An arginine stands out from the helical surface of this target, an anti-anti-sigma factor from Micromonosporaceae, offering a charged tip for pairing and a long stem for packing. A histidine, a glutamine and several aliphatic side chains lie nearby. The binder is an antibody Fv, numbered sequentially along each chain.

Target: MDQGGSAPVFAASAQLDGDHLHVVVHGEVDMATADTMLQTALREPAQRLTLDLRTVSFFDSAAIHAVVQLARRFPGTLTVLPSRQVRRVLEIAGLAGQDWLDRG

Starting binder: VH: EVQLVQSGAEVKKPGASVKVSCKASGYTFTDYVYHWVRQAPGQGLEWIGGIDAEDGETYYRRKFQGRVTMTADTSTSTVYMELSSLRSEDTAVYYCARDLFRSSNLGSTAAYWGQGTLVTVSS VL: DVQVTQSPSSLSASVGDRVTITCRSSQSTYDIEDPSFMSWYLHKPGKAPQLLIYDDLFRASGVPDRFSGSGSGTDFTLTISSLQPEDFATYYCLQSTRSGYTFGQGTKVEIK

All structures and outcomes here come from computational prediction, and none has been confirmed by experiment. Binder residues are marked heavy or light, and each variant is compared with the baseline, the best design so far.

The first variant is light D55Y. This CDR-L2 aspartate forms a salt bridge with the target's arginine, Arg72, and a backbone hydrogen bond to its Gln69. If the substitution is made, binding is likely to be far poorer. No reliable pose emerges, plausibly because tyrosine is bulky and cannot supply the countercharge.

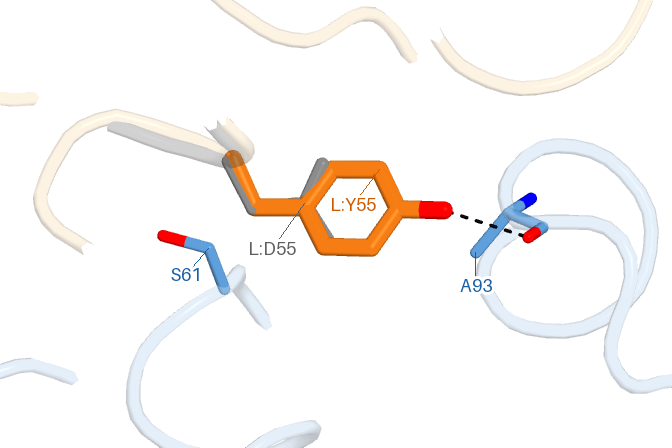
Light D55Y near target Ser61 and Ala93, with the old binder laid onto the new pose, the old side chain gray, the new one orange and target residues blue. Each close-up shows one of several predicted models, with close polar atoms joined by dashes; the discussion ignores those that don't recur across predictions.

Heavy F101R with light R98I replaces a ring resting on target Arg72 and a side chain hydrogen-bonded to the backbone of target Ala93. Against the baseline, the pair likely loses heavily on binding. The pose becomes uncertain; repulsion between arginines may contribute, but the two substitutions cannot be separated.

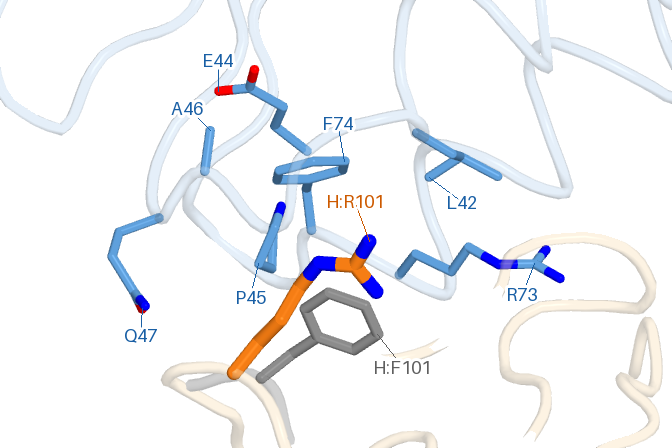
Heavy F101R, overlaid in the new pose, with target Leu42, Glu44, Arg73 and Phe74.

Light Y30R/F37I removes two CDR-L1 rings. The tyrosine lies against target Ser61, Ala62 and His65, and the phenylalanine spans target His65, Val68, Gln69 and Arg72. With both substitutions applied, predicted binding is sharply reduced. The antibody finds no definite placement, suggesting that this helical face needs broad aromatic cover.

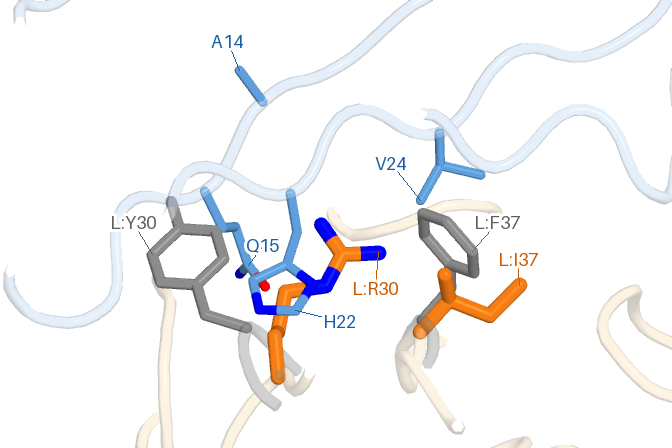
Light Y30R/F37I, overlaid in the new pose, with target Ala14, Gln15, His22 and Val24.

Heavy N105D with light D55T changes an asparagine bonded to the backbone of target Gly94, along with the aspartate paired with target Arg72. The combination is expected to lower affinity greatly. No convincing complex forms. Threonine cannot make the salt bridge, which may be explanation enough.

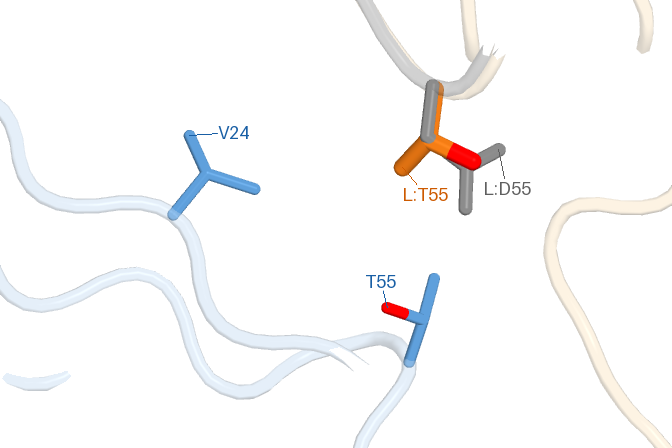
Light D55T, overlaid in the new pose, with target Val24 and Thr55.

In CDR-H3, heavy F101G/S104N replaces the ring on target Arg72 and a serine that grazes target Gln98. If these changes are made, binding is likely to be poorer. The docking is ambiguous, perhaps because glycine gives up packing and loosens the loop.

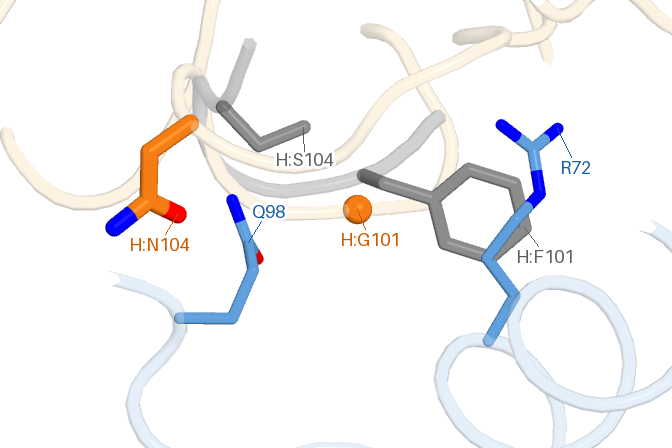
Heavy F101G/S104N with target Arg72 and Gln98.

Light R98K, in CDR-L3, keeps the charge of the arginine that bonds to the backbone of target Ala93. Against the baseline, it likely wins on binding, and it is carried forward. The lysine has no lasting contact with the target, so the contacts do not explain the gain.

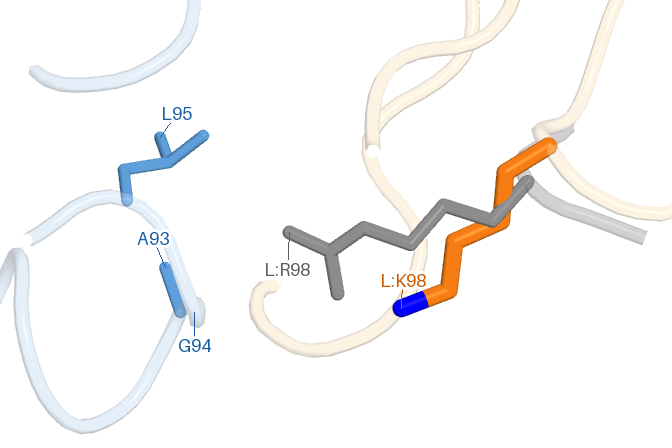
Light R98K with target Ala93, Gly94 and Leu95.

Heavy G107D with light S36Y enlarges two small residues that make backbone hydrogen bonds to target Arg72 and His65, respectively. With the pair applied, modelled binding is much reduced. No dependable pose remains. Backbone bonds require a close approach, which either larger side chain could obstruct.

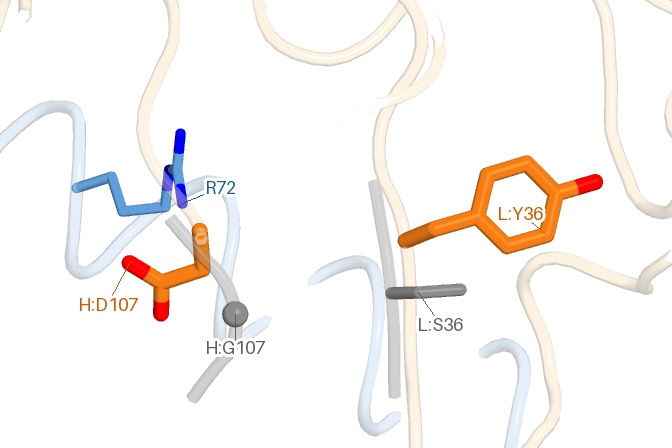
Heavy G107D and light S36Y with target Arg72.

Heavy L106G with light F58R alters a leucine packed against target Val68 and Leu95, and a ring lying on target Leu42, Gln69 and Arg73. Together they are expected to lower affinity severely. The complex is poorly defined, possibly through lost hydrophobic contact, a new positive charge beside target Arg73, or both.

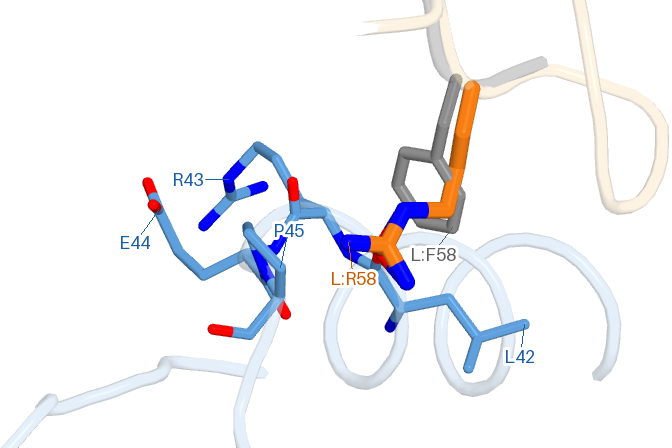
Light F58R, overlaid in the new pose, with target Leu42, Arg43, Glu44 and Pro45.

Light P35I/T97S changes a CDR-L1 proline and a CDR-L3 threonine, neither in steady contact with the target. If both are made, binding is likely to be far better, and this variant becomes the baseline. Light Ile35 now meets target Ile64, while light Ser97 remains unengaged. The added aliphatic packing is an appealing explanation, although neither substitution is tested alone.

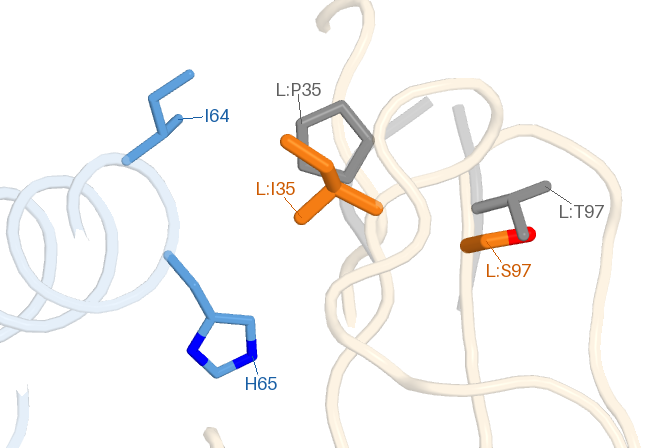
Light P35I/T97S with target Ile64 and His65.

Light I32T puts a smaller, polar residue where a CDR-L1 isoleucine leans on target Ser61. Against the new baseline, it likely loses on binding by a wide margin. In this setting the threonine holds no persistent contact, and the missing packing may account for the loss.

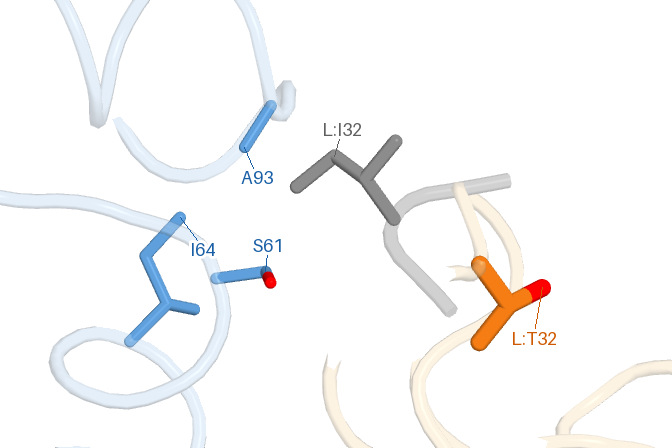
Light I32T with target Ser61, Ile64 and Ala93.

Light F58H exchanges the CDR-L2 ring on target Leu42, Gln69 and Arg73 for a smaller, more polar one. With it applied, predicted binding is greatly reduced. The histidine hydrogen-bonds to target Gln69, but the pose shifts: light Phe37 and light Asp55 lose their contacts with that glutamine, and light Asp56 loses its bond to target His65. The phenyl ring apparently helps hold its neighbours in register.

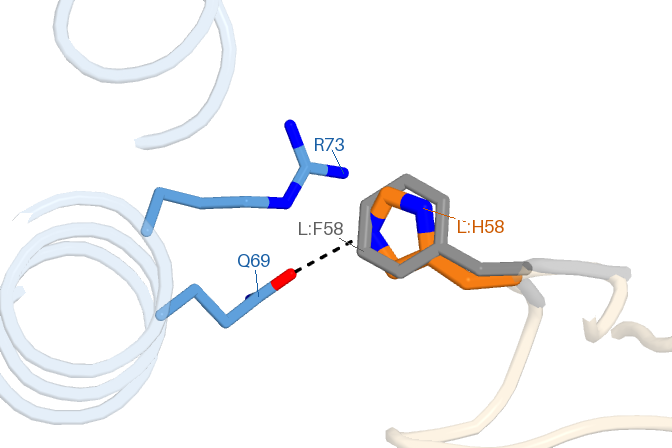
Light F58H, overlaid in the new pose, with target Gln69 and Arg73.

Heavy N105P with light I32T replaces the asparagine bonded to the backbone of target Gly94 and, again, the isoleucine on target Ser61. The pair is expected to raise affinity, and both substitutions join the baseline. Heavy Pro105 packs against target Leu95, light Thr32 touches target Ser61, and light Ile35 now reaches that serine too. Since light I32T alone fares badly, the proline probably drives the gain, perhaps by stiffening CDR-H3 and seating the antibody so that threonine fits.

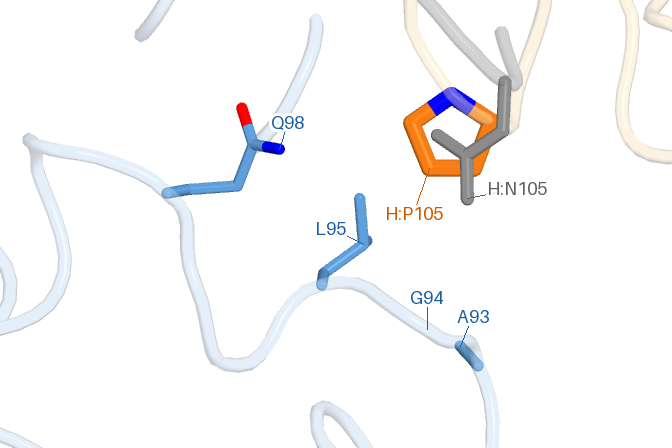
Heavy N105P with target Ala93, Gly94, Leu95 and Gln98.

Heavy G107W adds an indole to the glycine whose backbone bonds to target Arg72. If it is made, binding is likely to be poorer. That bond survives, but heavy Pro105 parts from target Leu95, suggesting that the bulk displaces the neighbouring stretch of loop.

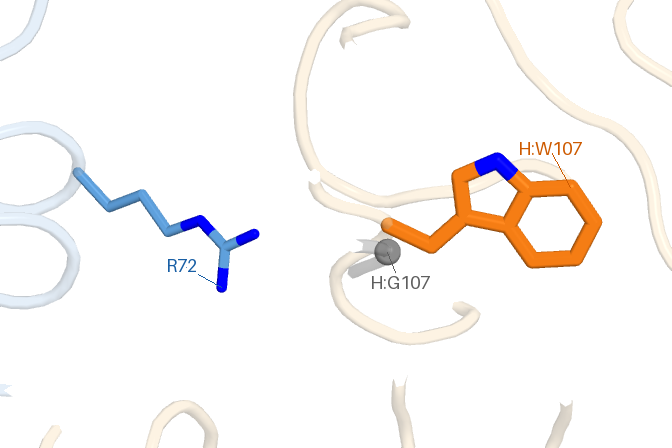
Heavy G107W with target Arg72.

Light Y54H/D55H changes a framework tyrosine that brushes target Arg72 and the aspartate that pairs with it. Against the baseline, this variant likely loses badly on binding. Its placement is unresolved. Histidine, like tyrosine and threonine at light position 55, lacks the negative charge, a plausible common cause.

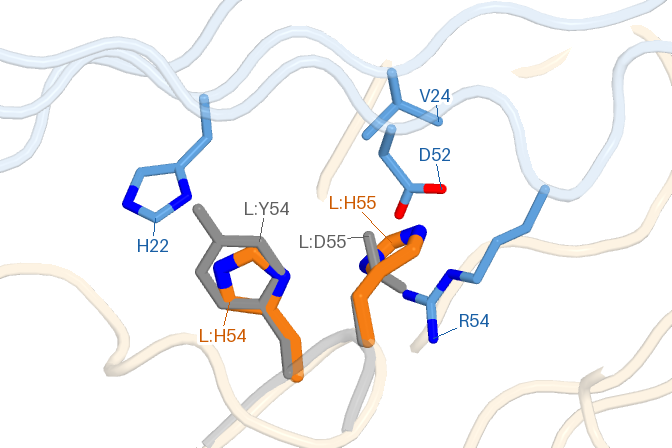
Light Y54H/D55H, overlaid in the new pose, with target His22, Val24, Asp52 and Arg54.

Light F37S removes the ring covering target His65, Val68 and Gln69. With this substitution applied, computed binding is much reduced. No trustworthy pose appears, presumably because serine is too small to cover the middle of the helical face.

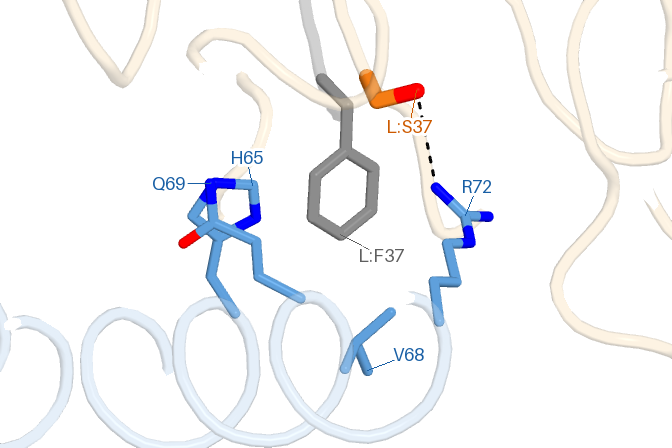
Light F37S with target His65, Val68, Gln69 and Arg72.

The best design therefore carries heavy N105P and light I32T/P35I/T97S/R98K. Its interface is modelled with confidence, and it is predicted to bind far better than the start.

Final binder: VH: EVQLVQSGAEVKKPGASVKVSCKASGYTFTDYVYHWVRQAPGQGLEWIGGIDAEDGETYYRRKFQGRVTMTADTSTSTVYMELSSLRSEDTAVYYCARDLFRSSPLGSTAAYWGQGTLVTVSS VL: DVQVTQSPSSLSASVGDRVTITCRSSQSTYDTEDISFMSWYLHKPGKAPQLLIYDDLFRASGVPDRFSGSGSGTDFTLTISSLQPEDFATYYCLQSSKSGYTFGQGTKVEIK

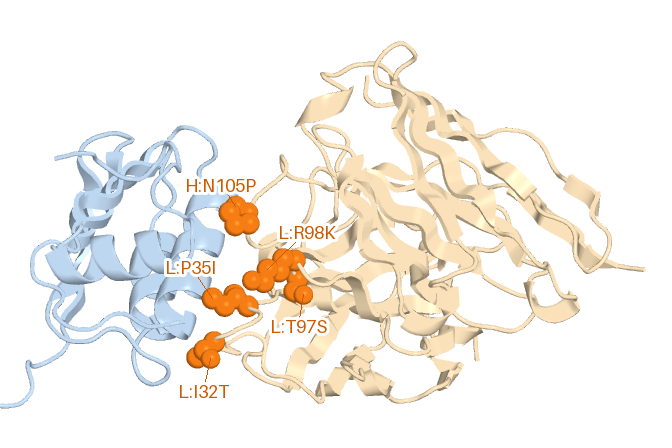
The whole final complex, with the target pale blue, the binder pale orange and side chains that differ from the start as orange spheres.

The predictions favor a binder that surrounds target Arg72 with a carboxylate at light 55, a phenyl ring at heavy 101 and a glycine at heavy 107. Across the helical surface they favor aromatic cover from light Tyr30, light Phe37 and light Phe58, with light Ser36 and light Asp56 hydrogen-bonding to target His65. Nonpolar contacts complete the fit: light Ile35 on target Ile64, heavy Leu106 on target Val68 and heavy Pro105 on the target's loop residue Leu95. Lysine is preferred to arginine at light 98, while threonine at light 32 is tolerated only alongside heavy Pro105. The predictions argue against neutralizing the salt bridge, shrinking the rings or making them polar, and adding bulk where the binder's backbone approaches the target.